# Editing a nanobody against tubulin-specific chaperone A

The nanobody studied here covers a helical surface of tubulin-specific chaperone A from Trichonephila clavata, where exposed leucines lie among many aspartates and glutamates. All structures and binding outcomes described below come from prediction, and none has been measured experimentally.

Target sequence, possibly one domain of the protein: MSKEILVVLNRKRGSVKTQLTRIKDFINNPDEKDKIKLELKMDTLKSLRIKLSDIRNEYYEVVTKESDLEPLELEILDLEDDCEDIQSSSMEKFAELSQLL

Starting nanobody sequence: QVQLVESGGGVVQPGRSLRLSCAASGSTSSINRMGWYRQAPGKQRELVASIRIEGGRTNYADSVKGRFTISRDNSKNTMYLQMNSLKPEDTAVYYCYARTGSFLDLPPGEVEDYWGQGTQVTVSS

A model of the two together, with the target as the first chain:
């Protein structure tokens, strides 16, 4: 029962990680200048942050062994920090694209 | 291939301060996060504070916010935990940790966790 929940949670975390990587690559691509696409990526980032928060809470409810929880906590912290960095970079890129005439 | 050595633990009265140090050696260039866990007798080990090496972003447990400050001296590969306004509830073994790699790096799974041996902090009158 709890093993099946962990498999699902691990897949959800992997999906968040993949989508964050794609957003990061989009923002860091200097040839990418489409403001509408950027706004869509920023909306996706908001959704991913909510998903990550939900995943974190569910890990705390399901994982009972301390040695199993610590690596997951550290992975979630890294992803949360990546979200903050991507958010800051997206806002900078949005400002830059808004100044192009 | 990362080694962590804690120091600065001890016995102090409530309301006093301690500063913990964690010196990192070995392949330290791959470290992306450092921090502190603690374990009180009969309790689960809990995350106290962490610092992301790139950008310096910090995270704290709610129970220590406003009292503890994590910092790092990059030139010395040393991390510090300044613990102010200590309470008996802070009594625990404090473990330094370091995490290598990044979760956004490809391929996944190159992350390694390293732990110190722990240092005792006792807060009692």

Residues are numbered sequentially along each chain, with no antibody numbering scheme. Target residues are labelled as such, and all others belong to the nanobody. In the starting model, the framework lies against target E66, E70 and E73, and arginines from the CDR1 and CDR2 loops face target D78, D81, D82 and D85. The CDR3 loop covers target L74 and reaches target K17. Each variant is made from, and compared with, the template, meaning the best design so far.

Variant 1. The edit D113→W is predicted to destabilize the complex. In the template, this CDR3 aspartate only grazes target P71 and L74. Tryptophan offers these nonpolar residues far more surface, but the variant cannot be placed reliably on the target, so its contacts are unknown. The rigid double ring may be too large for the space. The starting design remains the template.

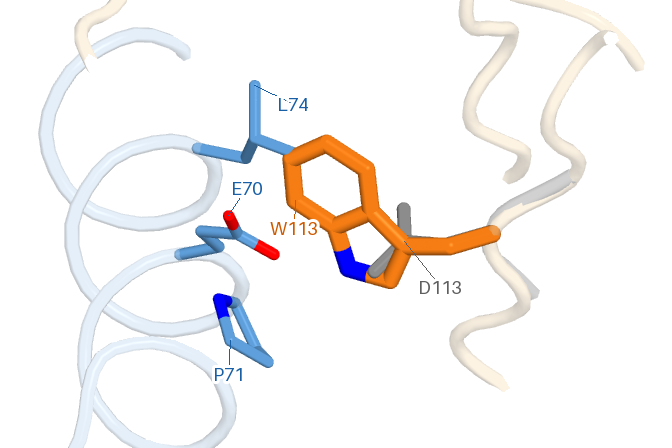
D113→W laid onto the template's pose near target E70, P71 and L74, with the old side chain in gray, the new one in orange and target residues in blue. The close-ups each come from a single predicted structure, whose polar contacts are dashed; the text goes by what most predictions agree on, which may be fewer bonds.

Variant 2. With R33→N/S50→K, the modelled interface deteriorates. R33 in CDR1 forms salt bridges with target D78 and D81, rests against target L77 and hydrogen bonds to its backbone, while S50 in CDR2 just brushes the same leucine. No dependable pose emerges for the variant. Asparagine lacks arginine's reach and charge, and lysine may crowd the leucine, so either edit could be responsible. Both are discarded.

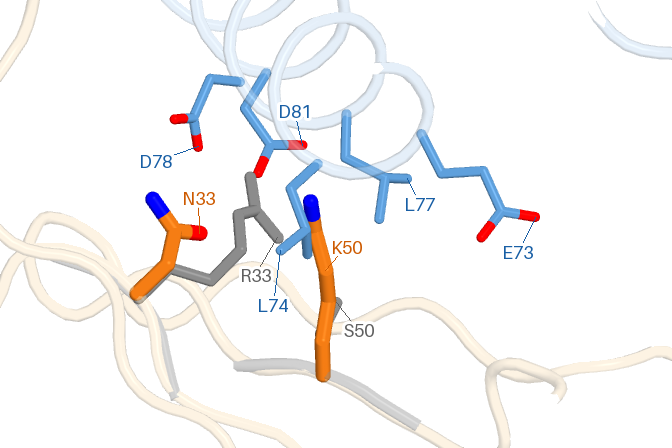
R33→N/S50→K laid onto the template's pose, with target E73, L74, L77, D78 and D81.

Variant 3. The pair E54→R/P107→D is predicted to be neutral, although the variant's pose is uncertain. Neither E54 in CDR2 nor P107 in CDR3 holds a steady contact in the template, which may explain why such different side chains leave the outcome about the same. The template is unchanged.

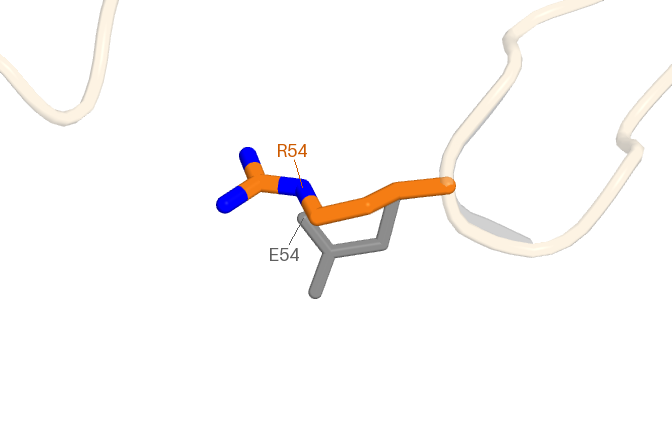
E54→R, with no target residue close enough to be drawn.

Variant 4. S102→E is computed to be unfavorable. This CDR3 serine has no steady contact, and the glutamate variant has no reliable pose, so contacts do not explain the loss. The neighbouring F103 and L104 do lie against acidic target residues, however, and a longer, negatively charged side chain may be hard to accommodate there. Serine stays.

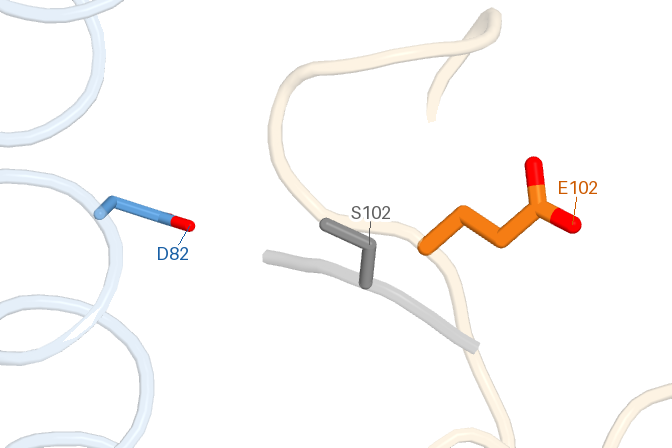
S102→E, shown with target D82.

Variant 5. Combining G55→R/L106→G is predicted to be harmless, but brings no gain. G55 in CDR2 has no steady contact, and the arginine replacing it only skims target D85, forming no salt bridge. Position 106 in CDR3 stays clear of the target with either residue. Placing a positive charge near an acid is evidently no guarantee of improvement, and neither edit is kept.

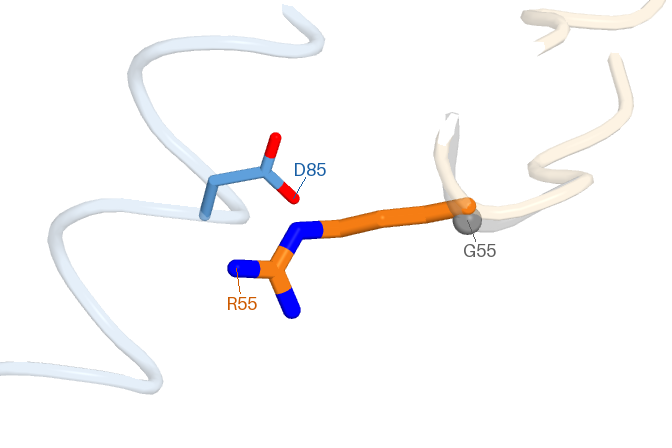
G55→R, shown with target D85.

Variant 6. Y97→F/D113→L is predicted to stabilize the complex greatly. F97 in CDR3 rests on target L74 as the tyrosine did, only without the hydroxyl. Where D113 made glancing contact, L113 now packs against target E70, P71 and L74. Elsewhere, R33 loses its hydrogen bond to the backbone of target L77, and F103 leaves target K17. Leucine plausibly covers the nonpolar patch without the bulk of tryptophan, while removing a negative charge near target E70. The two edits are not tested separately, so the gain belongs to the pair, and both enter the template.

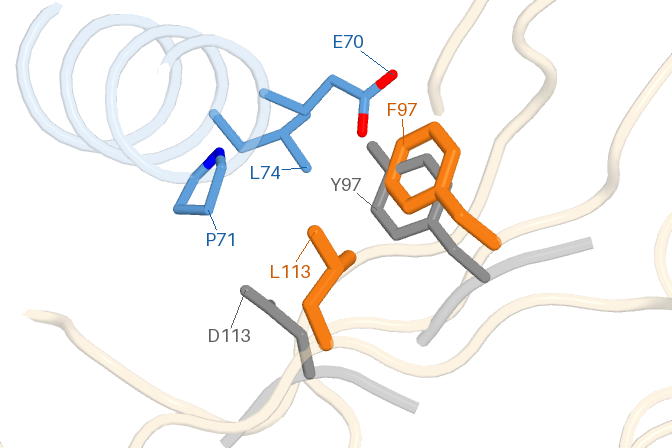
Y97→F/D113→L, shown with target E70, P71 and L74.

Variant 7. R33→K/F97→M is predicted to be deleterious, and the pose shifts. Lysine keeps the salt bridge to target D78 and hydrogen bonds to the backbone of target L74, but gives up arginine's contacts with target L77 and D81. Methionine still lies against target L74. Surrounding contacts rearrange: R57 gains a salt bridge to target D81, for example, while Y37 loses its hydrogen bond to target E73. Arginine's broad guanidinium group may span neighbouring acids better than lysine's amine, or the flexible methionine may support the pose less well than a ring. The template retains R33 and F97.

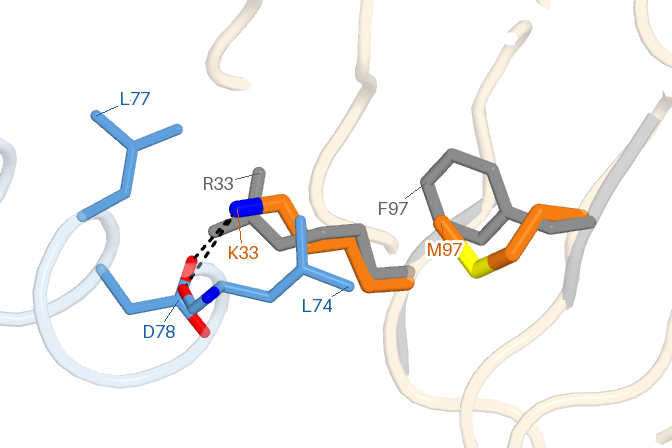
R33→K/F97→M, with the template laid onto the new pose and target L74, L77 and D78 drawn.

Variant 8. T28→V is computed to be neither favorable nor unfavorable. This CDR1 position makes no steady contact as threonine or as the similarly shaped valine. P108 in CDR3 comes to rest against target R13, without appreciable effect on the outcome. The edit is not carried forward.

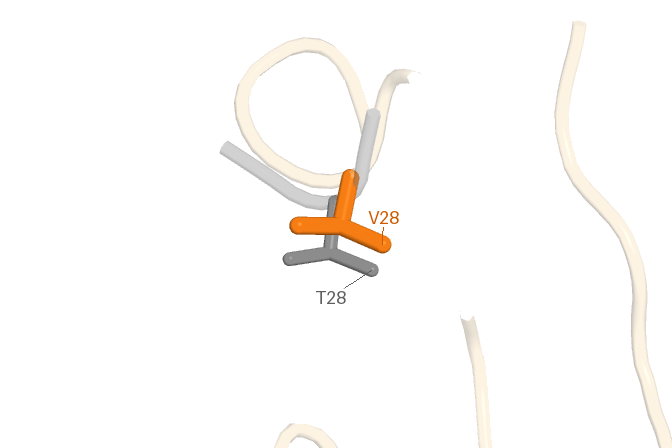
T28→V, with no target residue near enough to appear.

Variant 9. The modelled interface improves with R57→H/L106→Y. R57 in CDR2 packs against target D81 and E84 and forms a salt bridge with target D85. Histidine lies against all of these and hydrogen bonds to target E84 and D85, while Y106, like the leucine before it, has no steady contact. R52 exchanges a salt bridge to target D85 for a hydrogen bond to the backbone of target D78, and F103 returns to target K17. The contacts suggest that a compact polar ring suits this end of the site, though an indirect contribution from Y106 cannot be excluded. Both edits join the template.

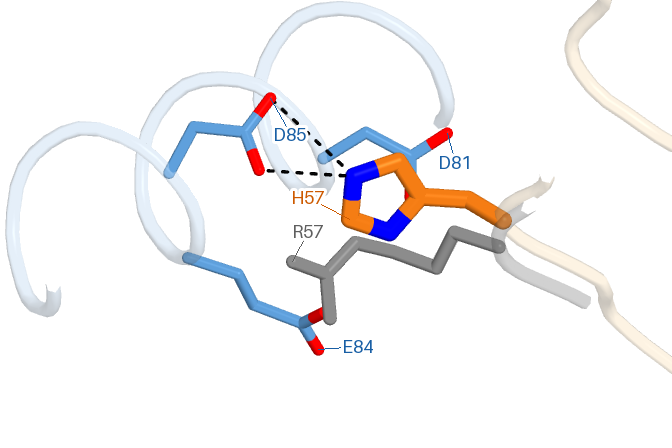
R57→H, shown with target D81, E84 and D85.

Variant 10. R52→T/N59→G is predicted to be neutral. R52 in CDR2 hydrogen bonds to the backbone of target D78, lies against target D81 and pairs with target D82, whereas threonine merely grazes target D81. Glycine gives up N59's contact with target L77. Meanwhile CDR3 resettles, with F103 trading target K17 for a backbone hydrogen bond to target E75, and L104 moving from target D82 to L79. These adjustments may compensate, or the lost contacts may contribute less than their appearance suggests. The template stands.

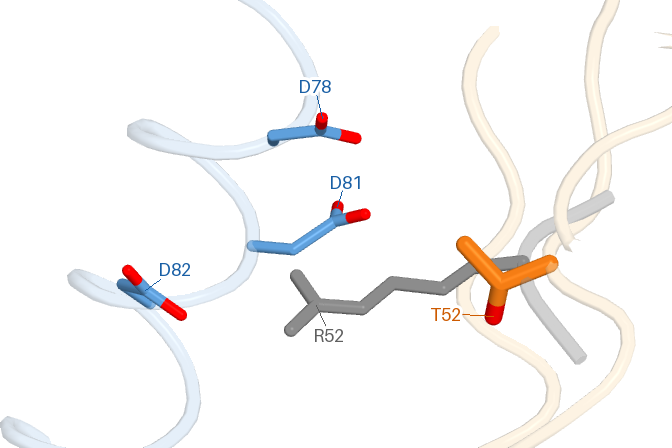
R52→T, shown with target D78, D81 and D82.

Variant 11. R99→E/L113→Y is computed to be strongly unfavorable. In the template, R99 in CDR3 lies across target L74 and forms a salt bridge with target D78, and L113 covers target P71 and L74. The variant has no trustworthy pose. Glutamate would replace attraction to the aspartate with repulsion, and tyrosine may overfill position 113, as tryptophan may have done. Their effects cannot be separated, and both are dropped.

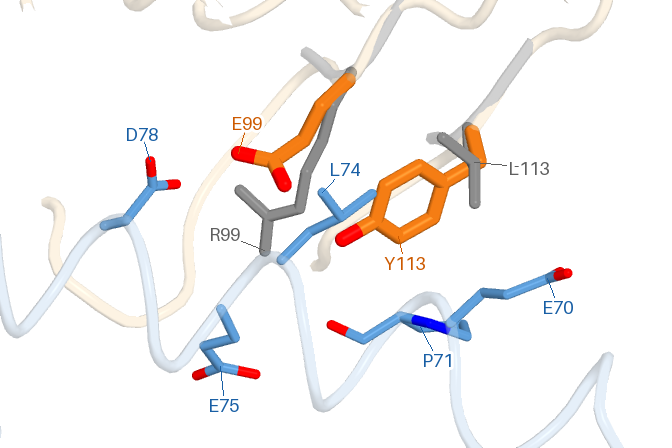
R99→E/L113→Y laid onto the template's pose, with target E70, P71, L74, E75 and D78.

Variant 12. With N32→M/H57→V, the modelled interface deteriorates sharply. N32 in CDR1 hydrogen bonds to target D78, whereas methionine makes no steady contact. Valine loses histidine's packing and its hydrogen bonds to target E84 and D85, retaining only a faint touch on target D81. R52 regains its salt bridge to target D85 but loses its bond to the backbone of target D78. Each edit removes a hydrogen bond donor facing a carboxylate, a likely cause of the loss, although their shares are unknown. N32 and H57 are retained.

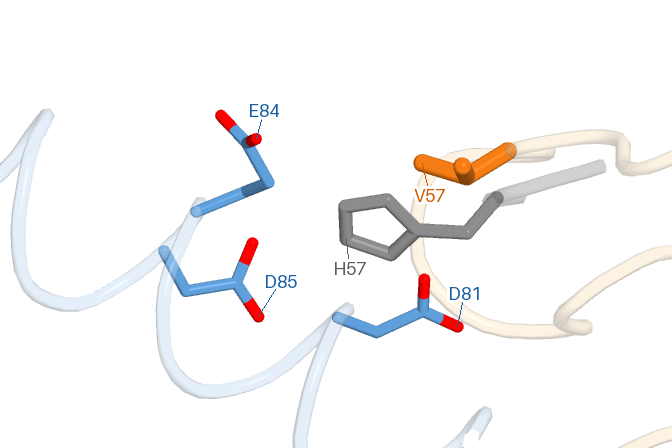
H57→V, shown with target D81, E84 and D85.

Variant 13. The edit N59→F is predicted to be harmless, with no clear benefit. Asparagine and phenylalanine both pack against target L77, and the ring finds no additional partner. Together with the glycine in variant 10, this suggests a position tolerant of very different sizes. The template keeps asparagine.

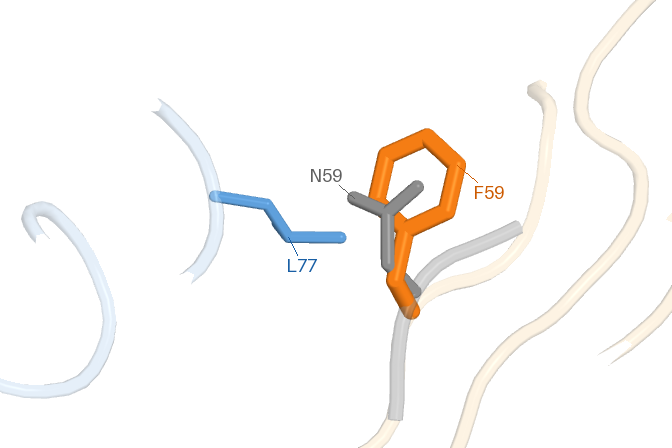
N59→F, shown with target L77.

Variant 14. The modelled interface neither improves nor deteriorates with E54→G. Neither residue has a steady contact with the target. As in variant 3, removing this negative charge brings no advantage, probably because it lies outside the contact area. The template is unchanged.

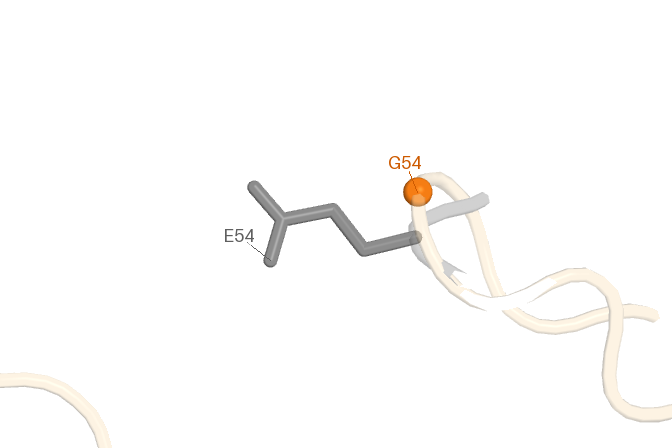
E54→G, with no target residue within drawing range.

Variant 15. E112→K is predicted to be beneficial. This CDR3 position has no steady contact before or after the edit, so direct contacts do not account for the gain. Elsewhere, R52 gains packing and a salt bridge with target D78, and N59 hydrogen bonds to target D81, while F103 releases target K17 and L104 releases target D82. The charge reversal may ease longer-range repulsion from the acidic surface or alter how the loop sits. The variant becomes the template.

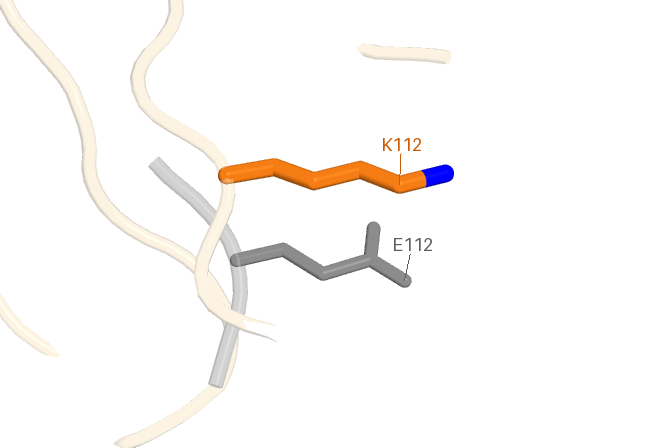
E112→K, with no target residue close enough to be shown.

Variant 16. S102→R is predicted to be harmful. In the current template, serine hydrogen bonds to target E75. Arginine instead lies against target D78 and forms a salt bridge with it, but R52 loses its packing and salt bridge with that same aspartate, and R99 loses its salt bridge to target E75. The new arginine appears to compete for an acid that already has partners. Since glutamate also fared poorly here, small size may matter more than the sign of the charge. Serine is kept.

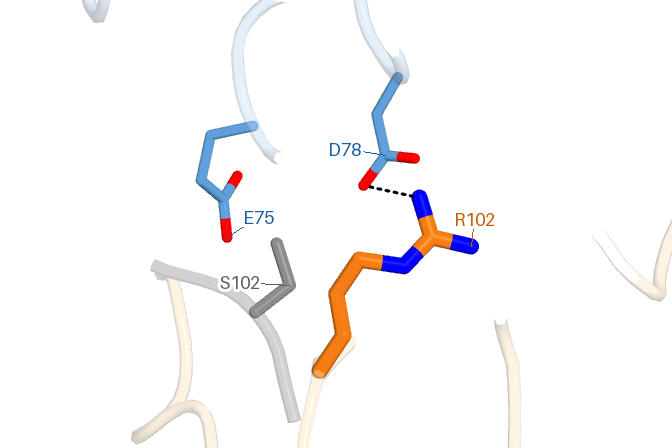
S102→R, shown with target E75 and D78.

Variant 17. R33→W/R99→Q is predicted to destabilize the complex severely. In the template, R33 rests on target L74 and L77 and pairs with target D78 and D81. R99 packs against target L74, hydrogen bonds to its backbone and pairs with target E75 and D78. The variant cannot be positioned with confidence. Neither replacement can form a salt bridge, so the loss probably reflects the removal of positive charge from the centre of the site, though the bulk of tryptophan may contribute. Neither edit is adopted.

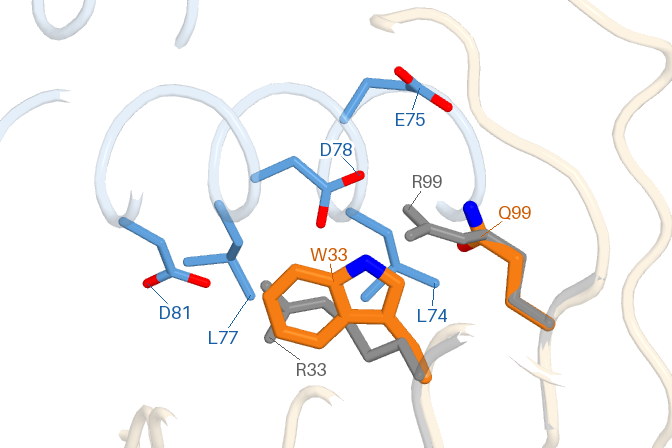
R33→W/R99→Q laid onto the template's pose, with target L74, E75, L77, D78 and D81.

The best design overall is variant 15, which carries R57→H/Y97→F/L106→Y/E112→K/D113→L. It is computed to be far more favorable than the starting design, and its interface is predicted with moderate confidence.

Final nanobody sequence: QVQLVESGGGVVQPGRSLRLSCAASGSTSSINRMGWYRQAPGKQRELVASIRIEGGHTNYADSVKGRFTISRDNSKNTMYLQMNSLKPEDTAVYYCFARTGSFLDYPPGEVKLYWGQGTQVTVSS

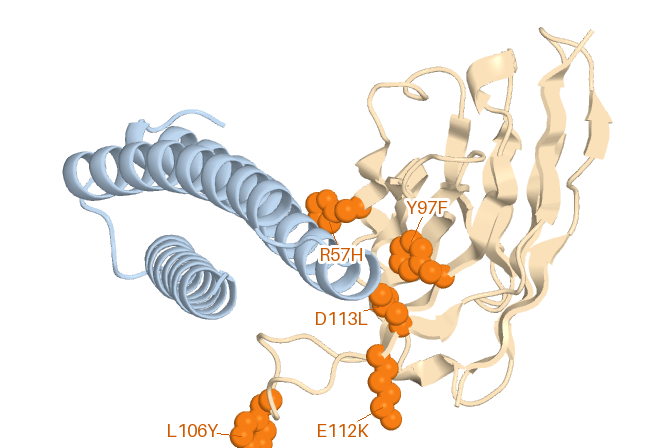
The whole final complex, with the target in pale blue, the nanobody in pale orange and the side chains that differ from the start as orange spheres.

Against this target, the predictions favor a binder that covers the nonpolar patch and supplies partners for the surrounding acids. F97 and the medium-sized, aliphatic L113 cover target L74, with L113 also reaching target P71. Arginines at 33 and 99 suit the centre, where they can lie across leucine and pair with target E75, D78 and D81. Every variant replacing either fares worse, although each includes a second edit. Y37, Q44, R45 and W115 meet target E66, E70 and E73, and F103 and L104 extend the interface to target R13 and K17, but none of these is tested by editing.

The predictions also favor hydrogen bond donors such as N32 and H57 opposite target D78 and D85, a small serine at 102, and lysine over glutamate at 112. Positions 28, 54, 55 and 59 appear tolerant, as does 52 when changed together with 59. They argue against large aromatic residues at 113, long charged residues at 102, and nonpolar replacements for the donors that face carboxylates. Extra positive charge is not favored everywhere, least of all where it displaces existing salt bridges.